# A nanobody against an MHC class I antigen

The surface covered by this nanobody was made of short helical stretches and their adjoining loops, with hydrophobic side chains lying beside polar and acidic ones. It belonged to a protein annotated as an MHC class I antigen from Dolichocephalovirinae, of which the sequence here may be a single domain. All the structures and binding effects described below were predicted by computation, and none was measured.

Target sequence: MYSGPLRISEGERFALDSYGNGAAYTFRDKTGKESVWMQDDDASAFRETYDALQTLLPSFGPDEILGILWNDHDYGAAASPDADA

Starting nanobody: DVQLVESGGGLVQPGGSLRLSCAASGFLFRTNGMGWFRQAPGKEREFIGAISFDEDRTYYADSEQGRFTISRDNSKNTLYLQMNSLRPEDTAVYYCAKLSRSNRRVSDEGNYSYWGQGTLVTVSS

Computed backbone of the complex, before any changes:
Amino acid sequence: MYSGPLRISEGERFALDSYGNGAAYTFRDKTGKESVWMQDDDASAFRETYDALQTLLPSFGPDEILGILWNDHDYGAAASPDADA
Amino acid sequence: DVQLVESGGGLVQPGGSLRLSCAASGFLFRTNGMGWFRQAPGKEREFIGAISFDEDRTYYADSEQGRFTISRDNSKNTLYLQMNSLRPEDTAVYYCAKLSRSNRRVSDEGNYSYWGQGTLVTVSS
């Protein structure tokens, strides 16, 4: 089992939790009540893109950065409903 | 909605040059990777190259290095493919595509979520 979660980013709509010091993530659309689990190579690829977007867009807030990932980079296409949705 | 529209295709003589354009809309262009593919008659779609959103790094199929150059203009939301020293074997429909996840294998067409309709390039005497 991974340690965590550690909430590493959160806006009004989206949230991002890290597990096992970046071995896995839960990327959540709180409004849509959906989330994506990513581990291992997927987690590494996701984090690299997340960091690159923050570097490119330092003035963007959490929902703006996470929204680009969810919508433009299609992470939301793999989302599953939350258990309590 | 995401739209990609290629233009600039046509008839060109062997040894000639051609620049293709891909006009993009419906997404934040500067934060997305893009790629070029082509499909010759009777063949499978073939990766040509891609350009990242960060630092505009370019990637080319091993067979295409040196003759083709990918670039982008974020102010015009336009992707370009400059093709030089064209050969009859370059005859194909050329497609631009939007990369789904930026740090995946860019040569895998399954990693591209949106595609243009294509523009025909014919290289013939």
């Amino acid at each position: 089992m991974y340690s965590g979660p550690l909430r590493i980013s959160e806006g009004e709509r989206f949230a991002l939790d890290s597990y096992g010091n970046g071995a896995a993530y839960t990327f959540r659309d709180k409004t849509g009540k959906e989330s994506v689990w990513m581990q291992d190579d997927d987690a590494s690829a996701f984090r690299e893109t997340y960091d690159a977007l923050q570097t490119l867009l330092p003035s963007f807030g959490p929902d703006e950065i996470l929204g680009i990932l969810w919508n433009d980079h299609d992470y939301g296409a793999a989302a599953s409903p939350d258990a309590d949705a | 909605d995401v739209q990609l529209v290629e233009s600039g295709g046509g008839l060109v003589q062997p040894g000639g040059s051609l620049r293709l354009s891909c006009a993009a809309s419906g997404f934040l262009f500067r934060t997305n990777g893009m790629g070029w593919f082509r499909q010759a008659p009777g063949k499978e779609r073939e990766f040509i190259g891609a350009i990242s959103f960060d630092e505009d790094r370019t990637y080319y199929a091993d067979s295409e290095q040196g003759r083709f150059t990918i670039s982008r203009d974020n102010s015009k939301n336009t992707l370009y493919l400059q093709m030089n020293s064209l050969r009859p074997e370059d005859t194909a429909v050329y497609y631009c595509a939007k990369l789904s996840r930026s740090n995946r294998r860019v040569s895998d067409e399954g990693n591209y979520s949106y595609w243009g309709q294509g523009t025909l390039v014919t290289v013939s005497s």

Residues are numbered sequentially along each chain, without an antibody numbering scheme. In the starting model, binder Thr31 in CDR1 rested against target Leu53 and Ile68, and its backbone hydrogen-bonded to His73. Binder Phe53 in CDR2 lay among target Thr49, Ala52, Leu53, Leu56 and His73. From CDR3, Lys98 hydrogen-bonded to the backbone of target Asp72, Ser100 bonded to target Asp74, and Arg101 leaned on target Tyr75. Binder Asn103 met target Ala45 and hydrogen-bonded to Thr49.

Each mutant carried one substitution and was compared with the template, meaning the best design up to that point.

## CDR3 and the edge of CDR1

Checked in silico, p.Ser100Ile in CDR3 looked like a wash for binding, and the template was kept. Serine had hydrogen-bonded to target Asp74, whereas isoleucine could only rest against it. Binder Arg101 meanwhile gained a hydrogen bond to the backbone of that aspartate, so the gains may have offset the loss.

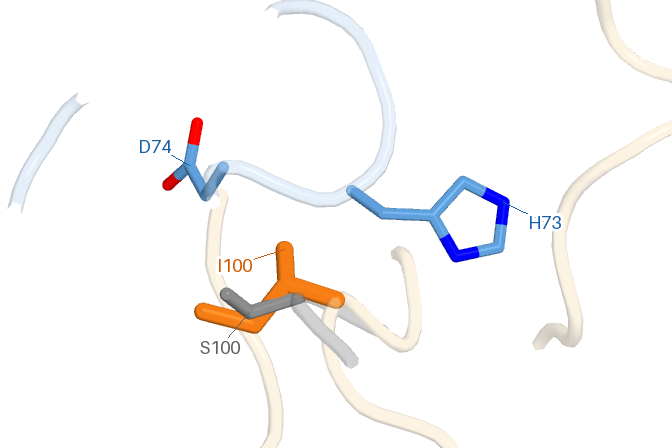
The p.Ser100Ile site beside target His73 and Asp74, with the old side chain in gray, the new one in orange and target residues in blue. Only one of the repeated predictions is pictured each time, with dashes for its possible hydrogen bonds; some don't hold up in repeat predictions, and the text doesn't count them.

Predicted affinity following p.Phe27Leu in CDR1 was maintained at about the level of the template, which stayed in place. The phenylalanine had only grazed target Asp72, and the smaller leucine made no lasting contact. The ring had probably contributed little to the interface.

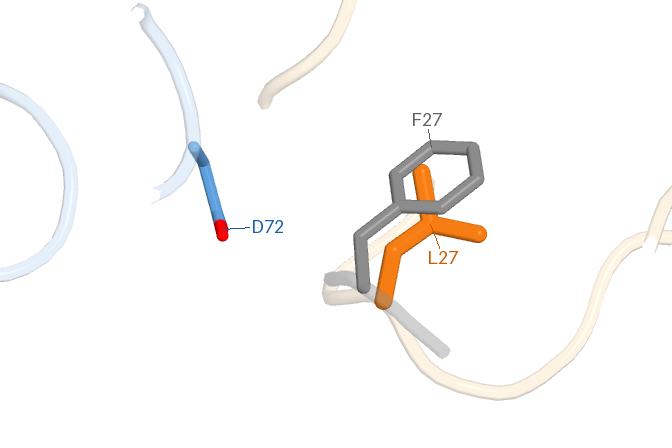
The p.Phe27Leu site with target Asp72.

Adding p.Arg104Leu to CDR3 was expected to make binding no different, and the substitution was not retained. Neither arginine nor leucine engaged the target consistently in these models, which may explain why exchanging a charged side chain for a hydrophobic one mattered so little.

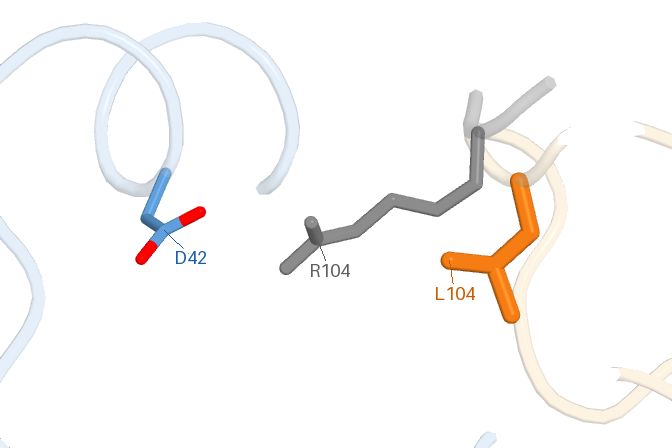
The p.Arg104Leu site with target Asp42.

For the p.Ser102Ala mutant, binding was expected to be stronger than the template's. This CDR3 serine had brushed target Thr49 and His73, while alanine settled against Thr49, and binder Lys98 gained a salt bridge with target Asp74. A hydroxyl without a good partner is costly to remove from water, so a plain methyl group may have suited the site better. The mutant became the template.

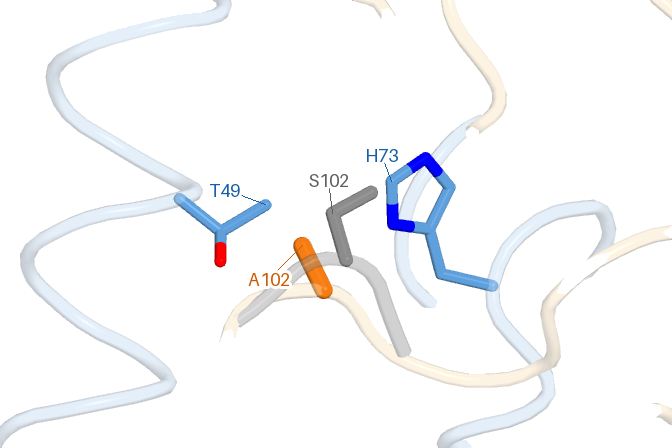
The p.Ser102Ala site with target Thr49 and His73.

## CDR2 and the far end of CDR3

In CDR2, p.Phe53Arg pushed predicted binding sharply downward and was discarded. The phenylalanine had nestled among target Thr49, Ala52, Leu53, Leu56 and His73, but the mutant could not be placed reliably on the target, so its contacts were unknown. A charged guanidinium group was probably a poor match for this largely nonpolar patch.

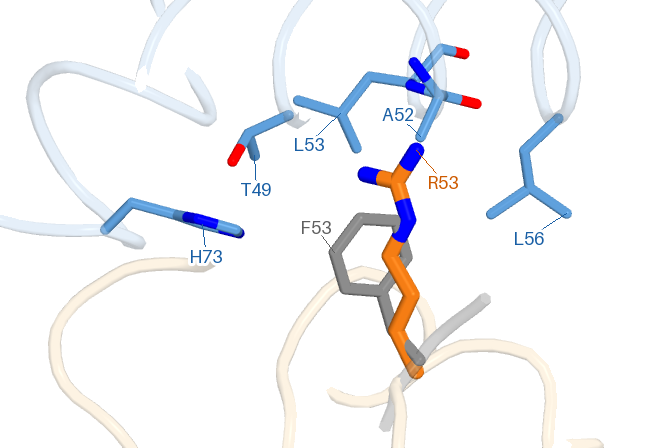
The p.Phe53Arg mutant laid onto the earlier design's pose, with target Thr49, Ala52, Leu53, Leu56 and His73.

The substitution p.Tyr114Trp, at the end of CDR3, was expected to leave affinity intact. Tyrosine had no persistent contact with the target, and the larger tryptophan found none either. The extra aromatic surface apparently went unused, and the template was unchanged.

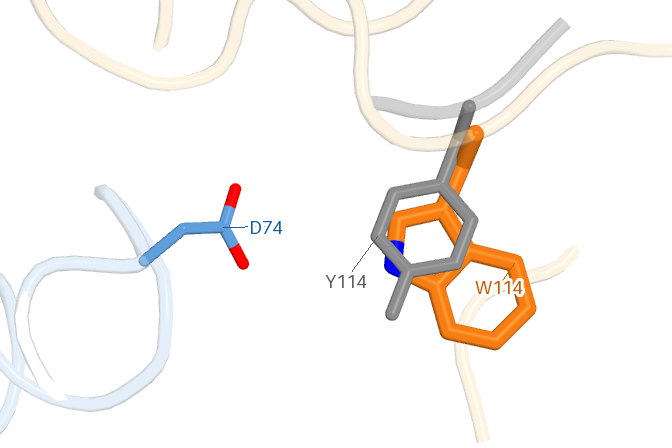
The p.Tyr114Trp site with target Asp74.

Examined by computation, p.Phe53Ala in CDR2 looked like a severe downgrade and was not kept. The ring had covered the target patch around Ala52 and Leu53, and without it no dependable binding arrangement emerged. Alanine is nonpolar but small, so this result suggested that the position needed bulk as well as freedom from charge.

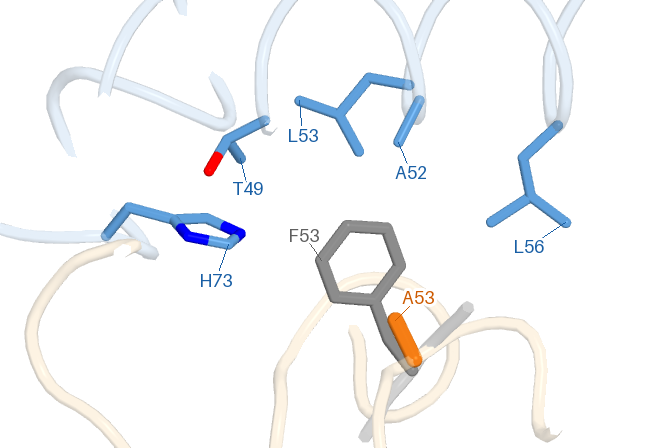
The p.Phe53Ala site with target Thr49, Ala52, Leu53, Leu56 and His73.

Relative to the template, computed affinity decreased following p.Ser113Val in CDR3, and the mutant was set aside. Serine had donated a hydrogen bond to target Asp74, whereas the valine mutant's position on the target was uncertain. Valine has no hydroxyl to offer a carboxylate, making the lost bond a plausible cause, although its branched shape could also have interfered.

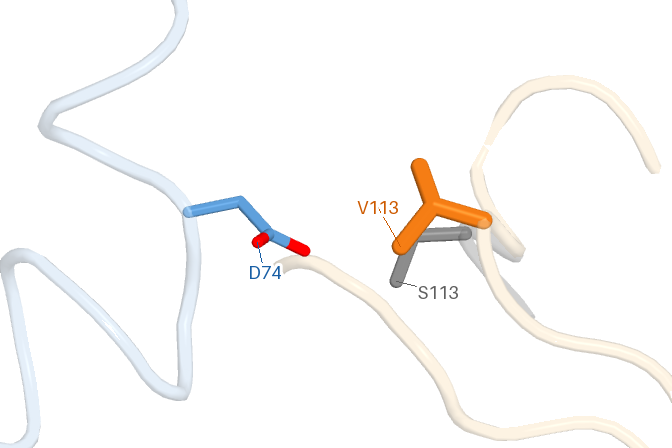
The p.Ser113Val site with target Asp74.

## The loops facing the target helices

Introducing p.Asn32Gln into CDR1 was predicted to make little difference to binding, so the template stood. Asparagine had lightly touched target Asp72 and His73. The longer glutamine pressed against both and hydrogen-bonded to His73, but binder Leu28 lost its packing against target Ile68 and its backbone hydrogen bond to Asp72. The local gain seemed to have been paid for elsewhere in the loop.

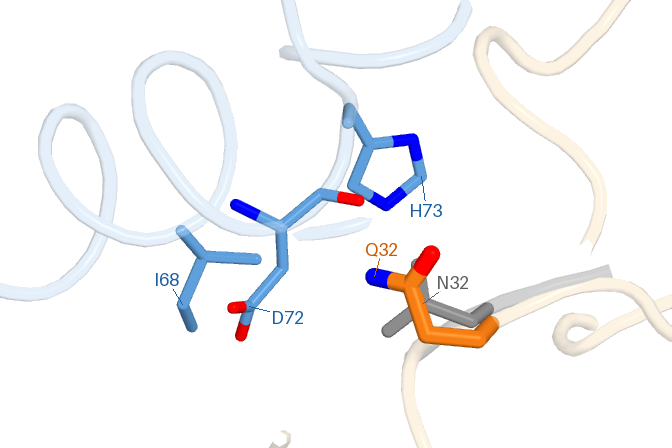
The p.Asn32Gln site with target Ile68, Asp72 and His73.

The p.Arg104Tyr mutant was expected to bind more strongly than the template. In the template's model, which now included Ala102, this CDR3 arginine formed a salt bridge with target Asp42. Tyrosine reached the same aspartate through a hydrogen bond and also lay against target Ala45. Since leucine had brought no gain in the starting design, the benefit may have come from combining a packing surface with a polar tip. Tyr104 was carried forward with Ala102.

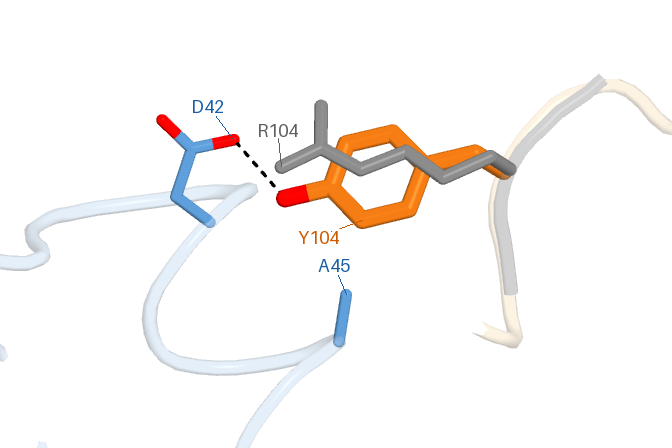
The p.Arg104Tyr site with target Asp42 and Ala45.

On this new template, p.Phe53Ile in CDR2 drove modelled binding steeply downward and was rejected. Phenylalanine had contacted target Thr49, Ala52, Leu53 and His73, while the isoleucine mutant yielded no trustworthy model of the complex. Even a sizeable hydrophobic residue was therefore insufficient. Taken with the arginine and alanine results, this suggested that the patch favored the reach and flat shape of the ring.

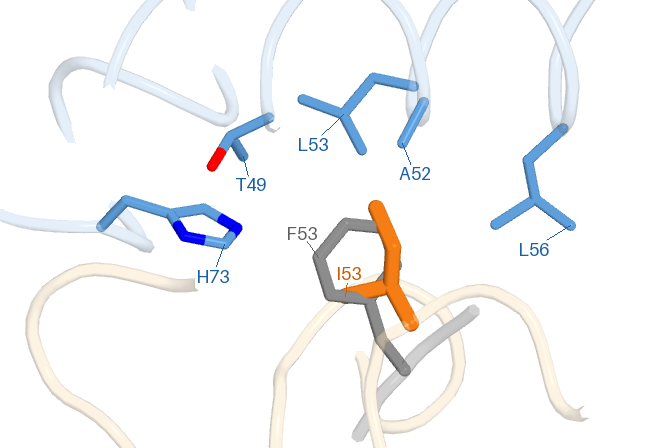
The p.Phe53Ile site with target Thr49, Ala52, Leu53, Leu56 and His73.

In CDR1, p.Asn32Val was expected to raise affinity for the target. Valine, like asparagine, only skimmed target Asp72 and His73, so the contacts did not explain the gain. One possibility was that a compact, beta-branched residue steadied the loop in a way the flexible glutamine had not. Val32 joined Ala102 and Tyr104 in the template.

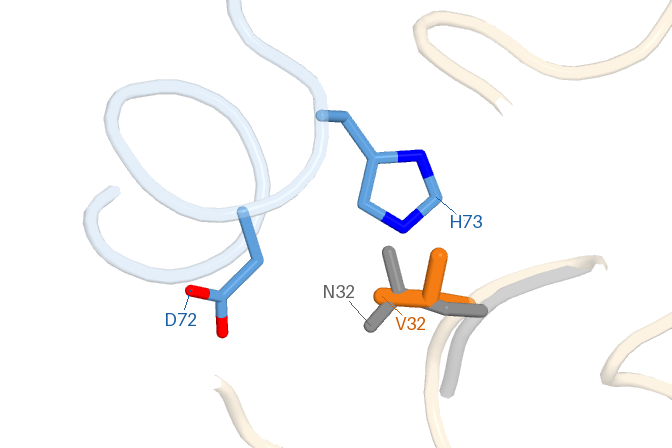
The p.Asn32Val site with target Asp72 and His73.

## CDR3 around target Asp74 and Tyr75

Tested in silico, p.Leu99Asn in CDR3 appeared to be a major downgrade and was dropped. Leucine had made only glancing contact with target Asp72, and asparagine made none that lasted. Although binder Val32 now sat against target Asp72 and His73, hydrogen bonds disappeared along CDR3: from Ser100 to target Asp74, from Arg101 to that aspartate's backbone, and from Asn103 to the backbone of target Ala45. The leucine may thus have held the loop in shape for its neighbors.

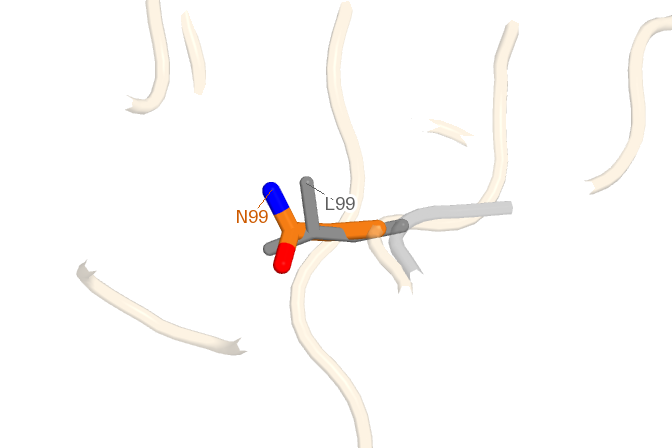
The p.Leu99Asn site, with no target residue near enough to be drawn.

Predicted affinity following p.Arg101Gln in CDR3 fell far below that of the template, which was retained. Glutamine preserved the packing against target Tyr75 but lacked arginine's hydrogen bond to the Asp74 backbone. Binder Lys98 gained packing against target Asp72, while binder Asn103 lost its hydrogen bond and packing with target Ala45. A shorter, neutral side chain seemed unable to secure the loop as arginine had.

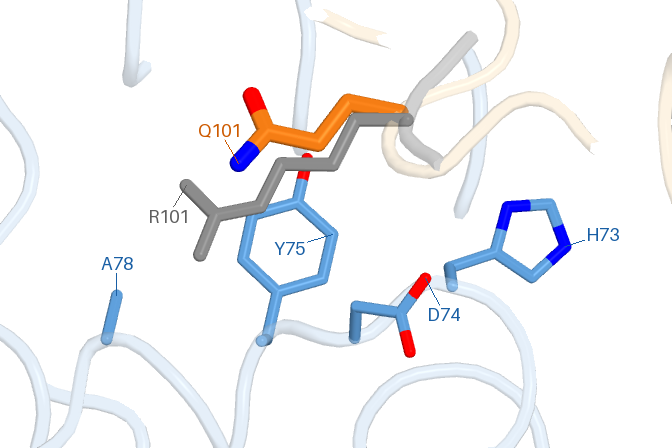
The p.Arg101Gln site with target His73, Asp74, Tyr75 and Ala78.

Putting p.Arg101Gly into the binder was predicted to make binding much weaker, and it was not adopted. The contacts with target Asp74 and Tyr75 gave way to hydrogen bonding between the glycine backbone and target His73. Binder Asn103 again let go of target Ala45, and binder Tyr104 lost its bond to target Asp42. Removing the side chain and freeing the backbone probably allowed CDR3 to settle less favorably.

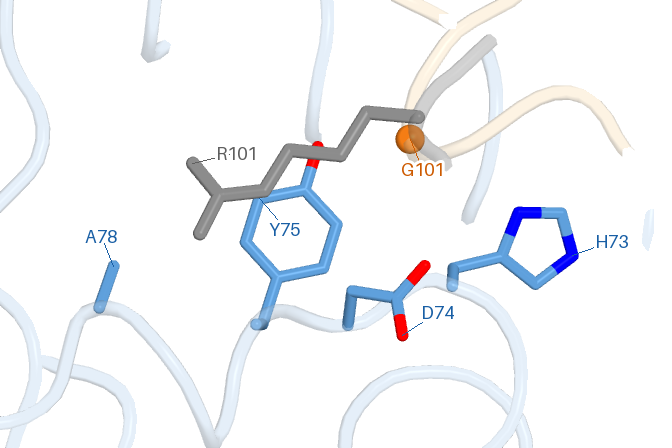
The p.Arg101Gly site with target His73, Asp74, Tyr75 and Ala78.

For the p.Arg101Trp mutant, expected binding was far weaker than the template's, so arginine stayed. Tryptophan spread across target Met38, Asp42, Tyr75 and Ala78 and bonded to His73 backbone to backbone, while binder Tyr104 gained contact with target Asp41. Yet the bond to the target Asp74 backbone was gone, as was the hold of binder Asn103 on target Ala45. Broader packing apparently could not replace these interactions, or the positive charge beside an acidic surface.

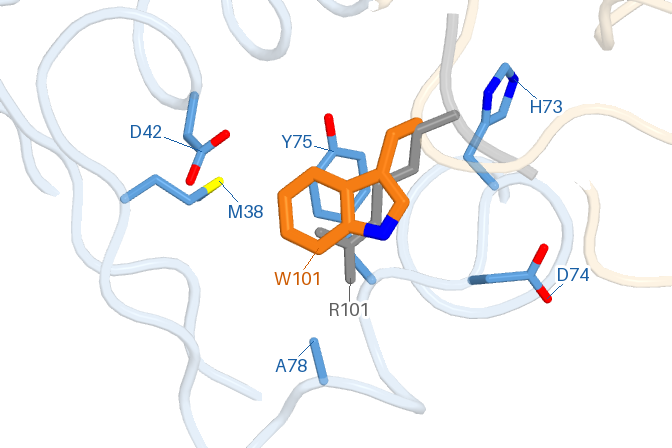
The p.Arg101Trp site with target Met38, Asp42, His73, Asp74, Tyr75 and Ala78.

At the end of CDR3, p.Tyr114Phe moved predicted binding essentially nowhere, and the template was kept. Here tyrosine just reached target Asp74, and phenylalanine had no stable contact. As with the earlier tryptophan, the choice of aromatic residue seemed unimportant at this peripheral position.

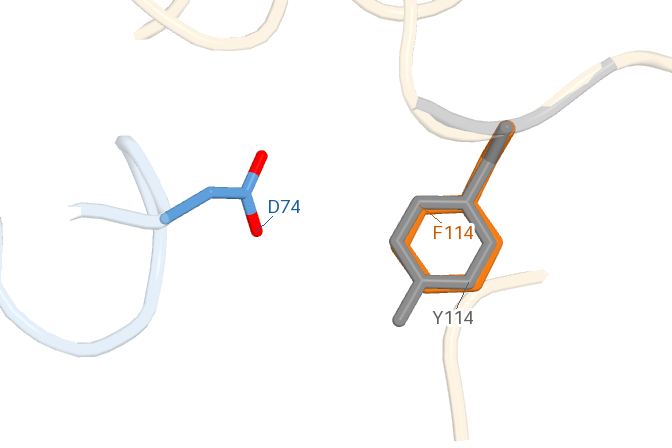
The p.Tyr114Phe site with target Asp74.

The CDR3 substitution p.Arg101Met was expected to lower affinity greatly and was not carried forward. Methionine lay against target Tyr75 and Ala78 and made a main-chain hydrogen bond with the His73 backbone, but lost arginine's bond to Asp74. Binder Val32 and Tyr104 gained packing against target Asp72 and Asp41, respectively, whereas binder Asn103 lost its contacts with target Ala45 and Thr49. Methionine resembles the flexible stem of arginine, so the result pointed to the guanidinium group as the missing feature.

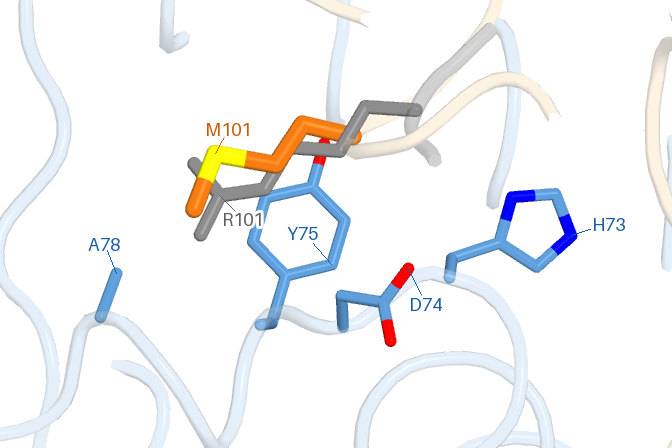
The p.Arg101Met site with target His73, Asp74, Tyr75 and Ala78.

## The whole interface

The best design combined p.Asn32Val, p.Ser102Ala and p.Arg104Tyr. It was predicted to bind far better than the starting nanobody, and its interface was modelled with confidence.

Final nanobody: DVQLVESGGGLVQPGGSLRLSCAASGFLFRTVGMGWFRQAPGKEREFIGAISFDEDRTYYADSEQGRFTISRDNSKNTLYLQMNSLRPEDTAVYYCAKLSRANYRVSDEGNYSYWGQGTLVTVSS

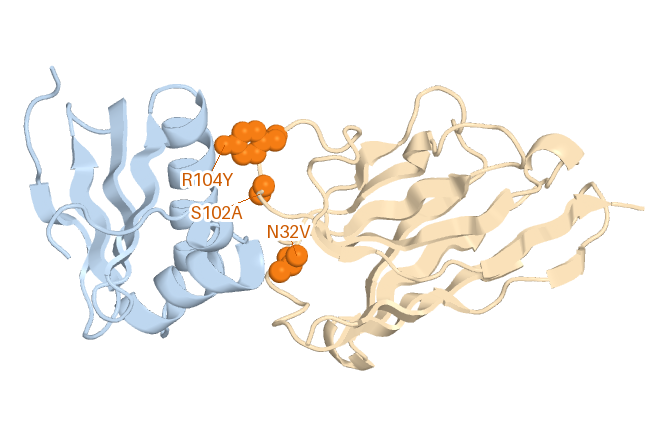
The whole final complex, with the target in pale blue, the binder in pale orange and the side chains that differ from the start as orange spheres.

The predictions favored a binder that covered the target's nonpolar patch with a ring and met its aspartates with hydrogen-bond donors and positive charge. Binder Phe53 supplied the ring, against target Thr49, Ala52, Leu53 and His73. Binder Arg101 engaged target Tyr75 and the Asp74 backbone, while binder Lys98, Ser100 and Ser113 also converged on that aspartate. Binder Leu28 and Thr31 covered target Ile68, binder Asp54 met target Ala52, and binder Asn103 linked target Ala45 and Thr49, although these binder positions, like Lys98, were never varied.

Around this core, the models preferred a compact valine at binder position 32, a small nonpolar alanine at 102, and a tyrosine at 104 that could both pack and hydrogen-bond. The substitutions tried at 27, 100 and 114 were tolerated without benefit. The predictions argued against exchanging Phe53 for a charged, small or branched residue, replacing Arg101 with a neutral one, putting valine in place of Ser113, or making Leu99 polar, even though that leucine scarcely reached the target.